# Side-chain replacements in a minibinder against a STAS domain protein

The target is a STAS domain protein from a mine drainage metagenome: MDYEIIVDQDSVGTLRCQGRLTLPASGGFATVSDQMKATGCRTWIVDLSGVDFIDSAGMWTLLMMRDVVMQMNGRLTLSGAAGQVAKALRLTRFDDLIGVEP

The starting design is a minibinder of 78 residues: MSREEMKFVIYEYMPELEEILEEAKKAKSEEEFKEILRRKIRPLLEKIRKEKGLSEEDVREMGKKIFKFALWIYRAFN

The site centres on a target helix that carries Ser56, Met59, Trp60, Leu63, Met64 and Asp67. Binder helix 1 lies against it and extends toward target Leu23, Pro24 and Phe29 on one side, while binder helix 3 reaches target Leu91 and Thr92 on the other. All structures and outcomes described here are computed predictions, not laboratory measurements. Each mutant is made from, and compared with, the best design so far, called the working design.

## 1. E18D

E18D is predicted to impair binding. Binder Glu18, in helix 1, hydrogen bonds to target Ser56 and the backbone of Ala57, despite lying near the negative charge of Asp55. Aspartate, one methylene shorter, keeps the Ser56 bond and the unfavorable neighbor but loses the backbone bond. It probably pays a similar electrostatic cost for a smaller return, and the starting design is retained.

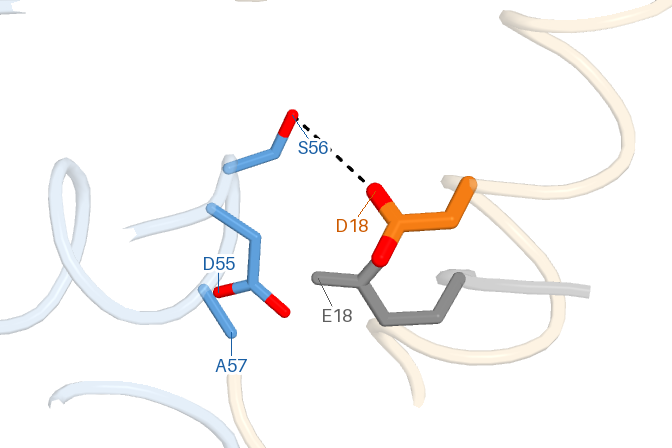
E18D beside target Asp55, Ser56 and Ala57, with the old side chain in gray, the new one in orange and target residues in blue. In every panel, a dashed line is a polar contact in that particular model; a bond that most other predictions lack is treated as absent in the text.

## 2. E18K+K68E

This mutant scores below the working design. Binder Lys18 turns the repulsion from target Asp55 into a salt bridge, but gives up the hydrogen bonds to Ser56 and Ala57. In helix 3, Lys68 only grazes target Pro102, and its replacement finds no stable partner. Binder Lys7 also loses contact with target Met64. The new charge pair apparently fails to offset these changes, although the two replacements cannot be judged separately.

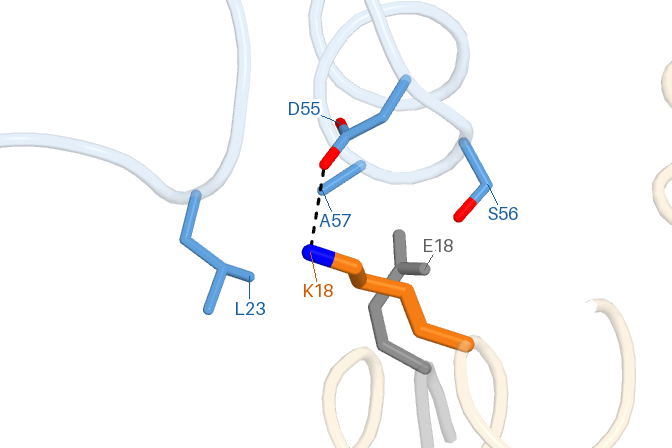
E18K with target Leu23, Asp55, Ser56 and Ala57.

## 3. I73L

I73L is predicted to improve binding and enters the working design. In helix 3, Ile73 rests against target Ser56 and Met59, whereas Leu73 touches only Ser56, so the local contacts do not explain the gain. Farther away, binder Arg3 gains a salt bridge with target Asp67, and binder Phe8 reaches target Ala30. Leucine generally suits a helix better than the β-branched isoleucine, and may let the binder settle more favorably.

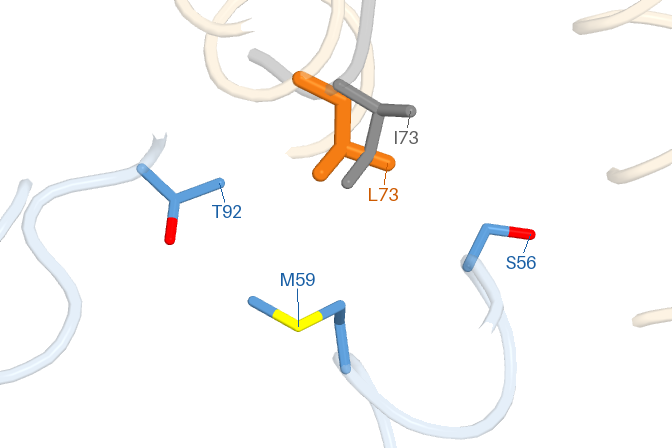
I73L near target Ser56, Met59 and Thr92.

## 4. F8M

F8M leaves predicted binding essentially unchanged and is not carried forward. Binder Phe8, in helix 1, lies against target Phe29, Ala30 and Met64. The flexible, nonpolar methionine keeps the contacts with Phe29 and Ala30 but lets go of Met64. This suggests that the position can do without an aromatic ring.

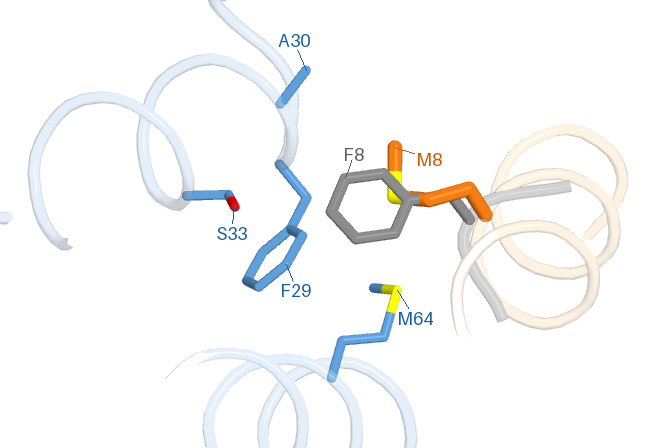
F8M among target Phe29, Ala30, Ser33 and Met64.

## 5. E4S

The E4S mutant scores below the working design. Glu4, near the start of helix 1, now forms a salt bridge with target Lys37 and leans on Gln71. Serine hydrogen bonds to Gln71 but has no charge to pair with Lys37. Binder Arg3 also loses its salt bridge with target Asp67, and binder Lys7 approaches the positively charged target Arg66. A short polar side chain seems to offer too little at this end of the helix.

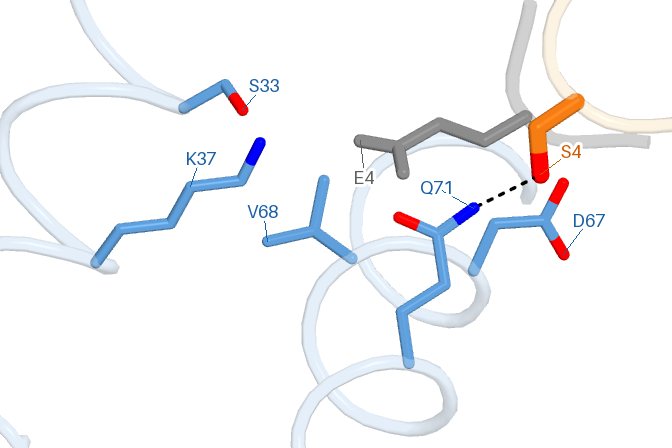
E4S with target Lys37, Asp67, Val68 and Gln71.

## 6. K7Y

K7Y scores about level with the working design, which keeps its lysine. Binder Lys7, in helix 1, stretches across target Trp60, Leu63, Met64 and Asp67, with a backbone hydrogen bond to Trp60 and a salt bridge to Asp67. Tyrosine preserves all of this except the salt bridge. Binder Lys65 and Leu73 gain contacts with target Trp60 and Met59, respectively, while binder Arg3 leaves target Glu101. Packing may therefore matter more here than positive charge.

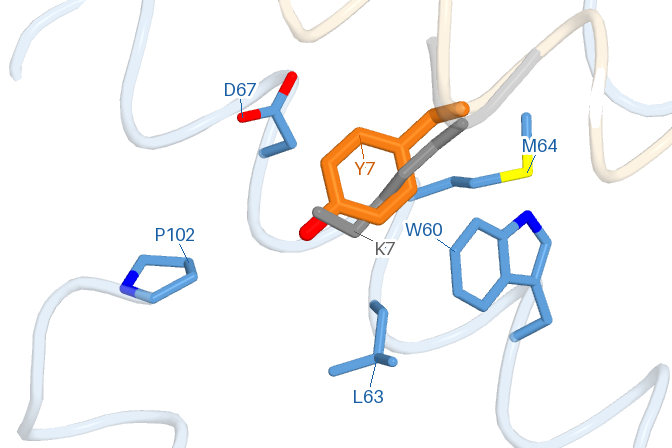
K7Y against target Trp60, Leu63, Met64 and Asp67.

## 7. K7E+K68Q

K7E+K68Q is predicted to impair binding severely. The mutant cannot be placed reliably on the target, so its contacts are unknown. Binder Lys68 has no lasting partner in the working design, whereas Lys7 pairs with target Asp67, which a glutamate would be expected to repel. Repulsion would fit the tolerance of neutral tyrosine at position 7, but a contribution from K68Q cannot be excluded.

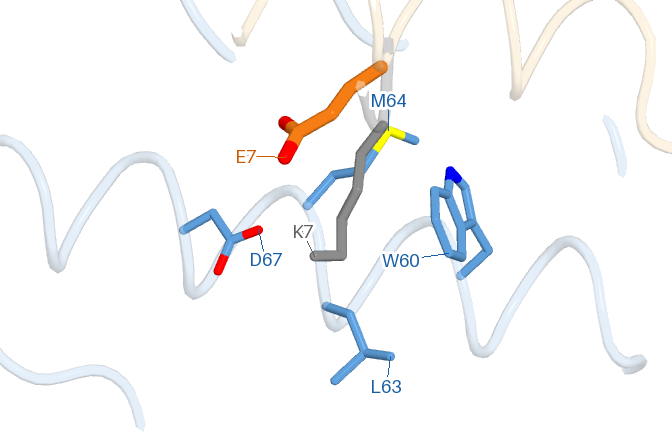
K7E with target Trp60, Leu63, Met64 and Asp67.

## 8. E18D

Made on the design that carries Leu73, E18D is again predicted to impair binding. Binder Asp18 stays near target Asp55 and bonded to Ser56, but lacks the glutamate's bond to the Ala57 backbone. Binder Arg3 and Phe8 also lose their respective contacts with target Glu101 and Ala30. The same outcome in two backgrounds supports the inference that glutamate's extra reach is useful.

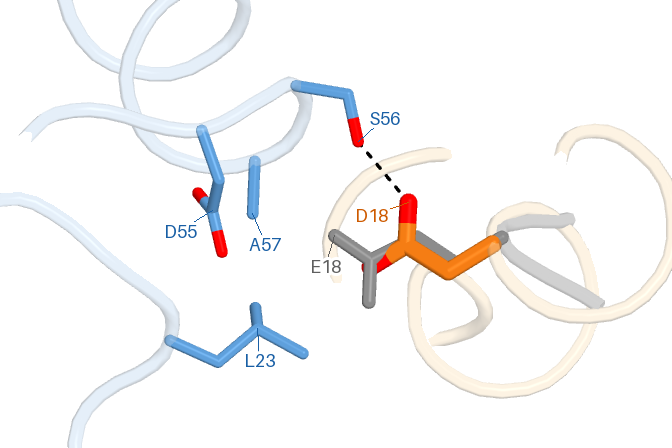
E18D near target Leu23, Asp55, Ser56 and Ala57.

## 9. F69L

With F69L, the binder scores far below the working design. Phe69 projects from helix 3 onto target Ser56, Met59, Trp60 and Leu63, in the middle of the site. The leucine mutant yields no dependable model of the complex. Since leucine is also hydrophobic, the likely deficit is the size and flat face of the ring, which can span neighboring turns of the target helix.

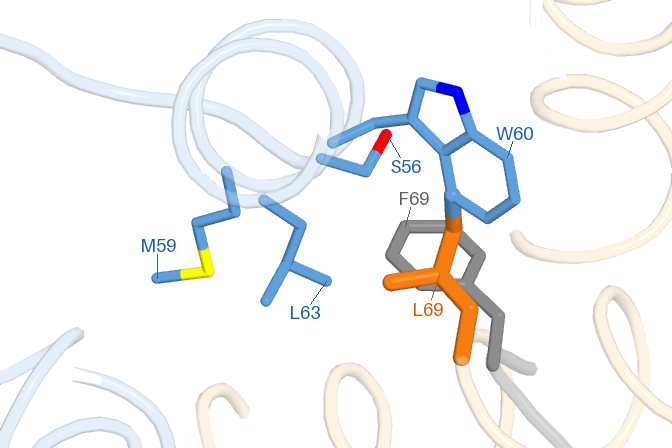
F69L facing target Ser56, Met59, Trp60 and Leu63.

## 10. M14F

M14F scores above the working design and is carried forward with I73L. Binder Met14, in helix 1, contacts target Leu23, Ala57 and Trp60, and phenylalanine keeps these while adding Ser56. There are apparent costs: binder Glu18 loses its hydrogen bonds to target Ser56 and Ala57, binder Arg3 loses its salt bridge to target Asp67, and binder Lys7 nears target Arg66. The larger, more rigid side chain presumably fills the space beside Trp60 well enough to outweigh them.

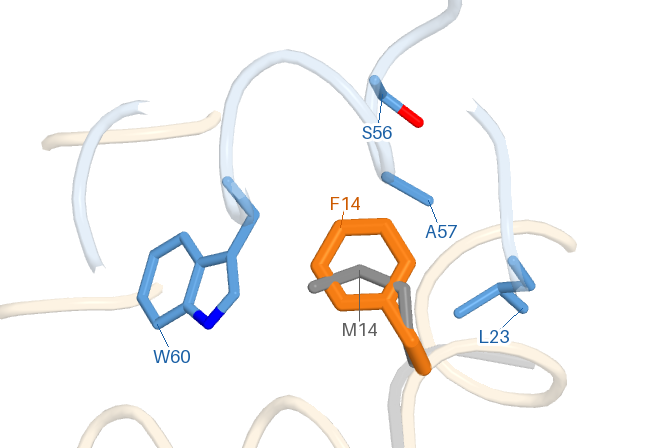
M14F among target Leu23, Ser56, Ala57 and Trp60.

## 11. Y11G

Y11G is predicted to impair binding. From helix 1, Tyr11 links target Leu23, Pro24 and Phe29 with Trp60 and Met64 on the central helix. Glycine leaves only a faint contact with Trp60, and binder Pro15 loses target Leu23, although binder Glu4 gains packing against target Gln71. Removing the ring probably uncovers nonpolar surface, and glycine may also loosen the binder helix.

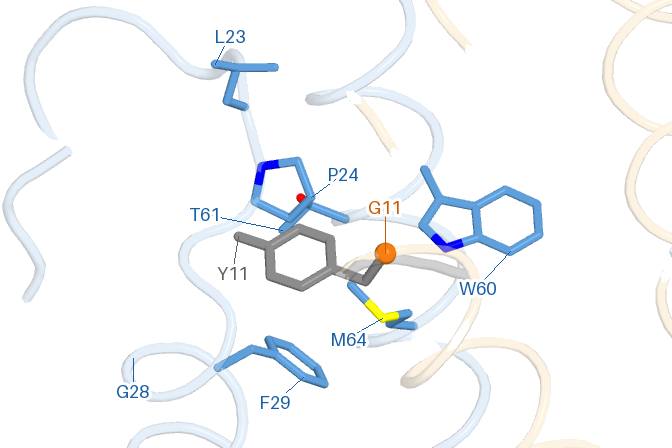
Y11G with target Leu23, Pro24, Phe29, Trp60 and Met64.

## 12. F8L+L73I

Together these replacements score below the working design. Binder Leu8 keeps target Phe29 but misses Ala30 and Met64, which phenylalanine reaches. Restoring isoleucine at position 73 exchanges contact with target Ser56 for Met59, and the salt bridge from binder Glu4 to target Lys37 disappears. Because L73I undoes an earlier gain, it could account for the decline, leaving the effect of Leu8 unresolved.

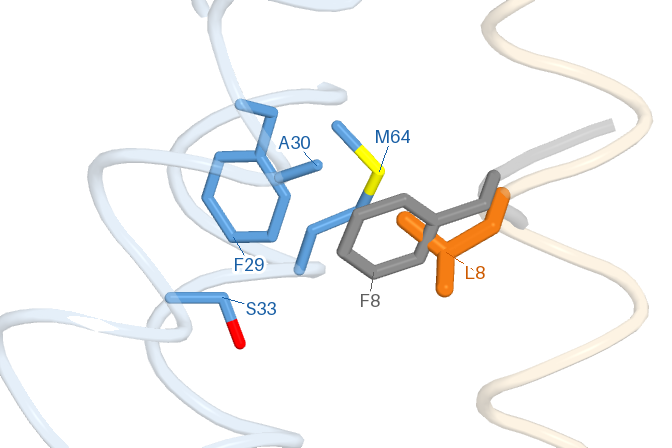
F8L beside target Phe29, Ala30, Ser33 and Met64.

## 13. F69N+L73F

F69N+L73F is predicted to impair binding greatly. No trustworthy bound arrangement emerges. The small, polar Asn69 replaces the ring that covers target Ser56, Met59, Trp60 and Leu63, while Phe73 adds bulk where leucine meets Ser56. The result agrees with F69L, and a ring one turn along helix 3 evidently does not rescue the mutant. Whether Phe73 is harmful by itself remains open.

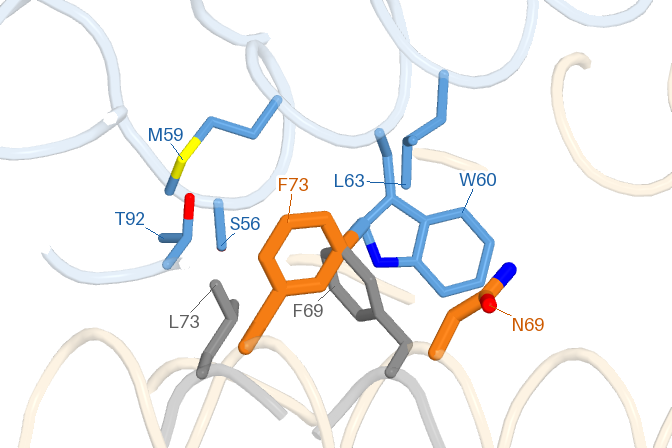
F69N+L73F with target Ser56, Met59, Trp60, Leu63 and Thr92.

## 14. F77L

The F77L mutant scores far below the working design. At the end of helix 3, Phe77 covers target Ala88, Leu91 and Thr92, whereas leucine merely brushes Leu91. Binder Arg3 regains its salt bridge with target Asp67, while binder Glu4 loses its own with target Lys37. Although it is almost the last residue of the chain, Phe77 appears to be an anchor that needs the reach of the ring.

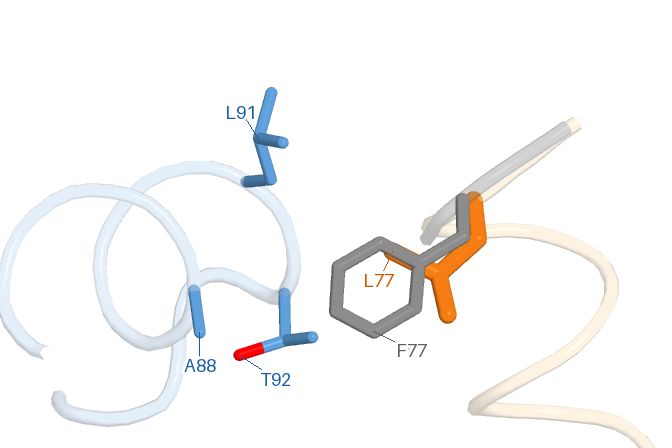
F77L against target Ala88, Leu91 and Thr92.

## 15. Y11W+L73I

This combination is predicted to impair binding sharply. Binder Trp11 retains the tyrosine's contacts with target Leu23, Phe29, Trp60 and Met64 but loses Pro24. Binder Ile73 leaves target Ser56 and only skims Thr92. The larger indole may fit poorly beside the target loop, compounding the loss of Leu73, but neither replacement can be assigned the whole effect.

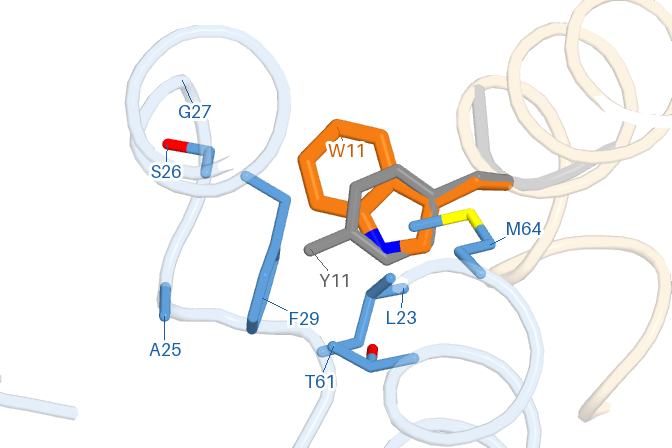
Y11W near target Leu23, Ala25, Ser26, Gly27, Phe29, Thr61 and Met64.

## 16. E4L+F8M

E4L+F8M is predicted to improve binding, and both replacements join the working design. Binder Glu4 makes a salt bridge with target Lys37 and a hydrogen bond to Gln71. Leucine trades these for packing against target Phe29, Met64, Asp67, Val68 and Gln71. Binder Met8 again keeps target Phe29 and Ala30 while releasing Met64. In addition, binder Arg3 settles against target Asp67, and binder Tyr11 hydrogen bonds to target Thr61.

F8M alone is neutral in an earlier background, which points to Leu4 as the likelier source of the gain, though the two may cooperate. Read alongside E4S, the result suggests that removing the charge is not enough, and that the benefit lies in covering a largely nonpolar patch.

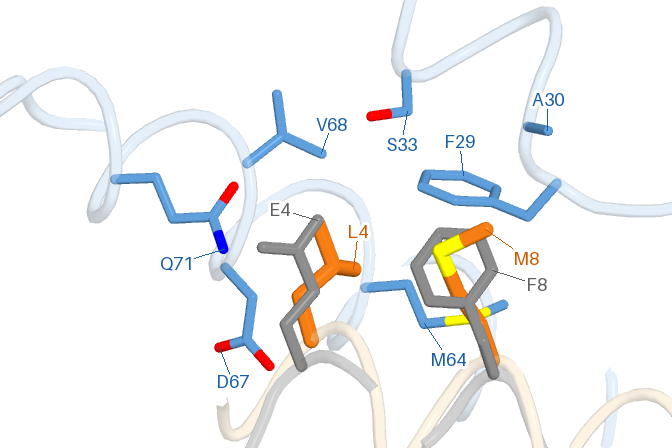
E4L+F8M among target Phe29, Ala30, Met64, Asp67, Val68 and Gln71.

## 17. E18A+A76L

E18A+A76L scores far below the working design and is not kept. Binder Ala18 removes the like charge beside target Asp55 and makes only a glancing contact with Leu23. In helix 3, Leu76 meets target Thr92 just as alanine does, with no new partner. Meanwhile, binder Leu4 loses target Phe29, and binder Met8 loses both Phe29 and Ala30. These distant losses suggest that the binder shifts, perhaps because leucine crowds position 76, but the removal of Glu18 may also contribute.

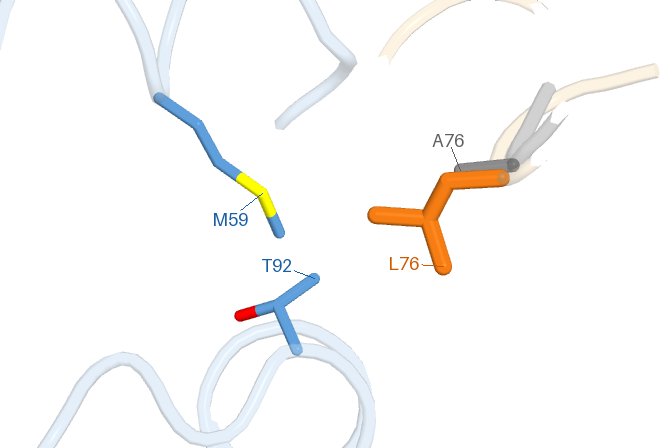
A76L beside target Met59 and Thr92, with the old binder superimposed on the new pose.

## The resulting design

The best design overall carries E4L+F8M+M14F+I73L: MSRLEMKMVIYEYFPELEEILEEAKKAKSEEEFKEILRRKIRPLLEKIRKEKGLSEEDVREMGKKIFKFALWLYRAFN

It scores far above the starting design, and its interface is predicted with confidence.

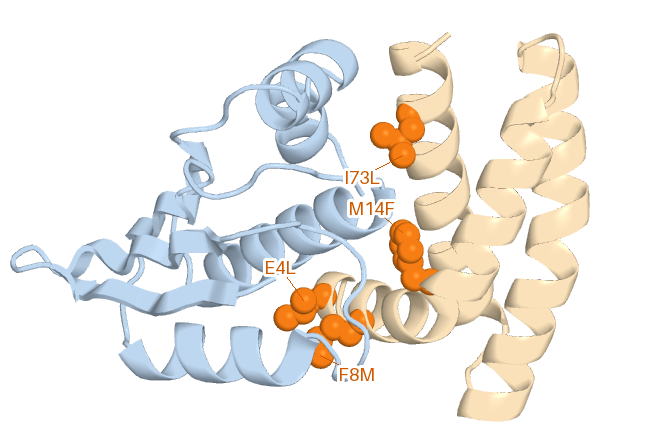
The whole final complex, with the target in pale blue, the binder in pale orange and side chains that differ from the start as orange spheres.

## What the target asks of a binder

The predictions favor a broad nonpolar face built around aromatic side chains. On binder helix 3, these are Phe69 over target Met59, Trp60 and Leu63, and Phe77 against target Leu91 and Thr92. On helix 1, Tyr11 and Phe14 span the surface between target Leu23 and Trp60. Binder Ile10 and Trp72 also sit in the interface, but their preferences are untested.

Around this core, the predictions favor leucine over isoleucine at binder position 73, and leucine at position 4 together with methionine at position 8. Position 7 accepts lysine or tyrosine, both long enough to lie across the central target helix. At position 18, glutamate fares better than aspartate, although its hydrogen bonds are absent from the final model.

The predictions argue against shrinking the rings at binder positions 11, 69 and 77, and against serine at position 4. Negative charge at position 7, tryptophan at 11, lysine or alanine at 18 and leucine at 76 also warrant caution, with less certainty, because each appears only alongside another replacement.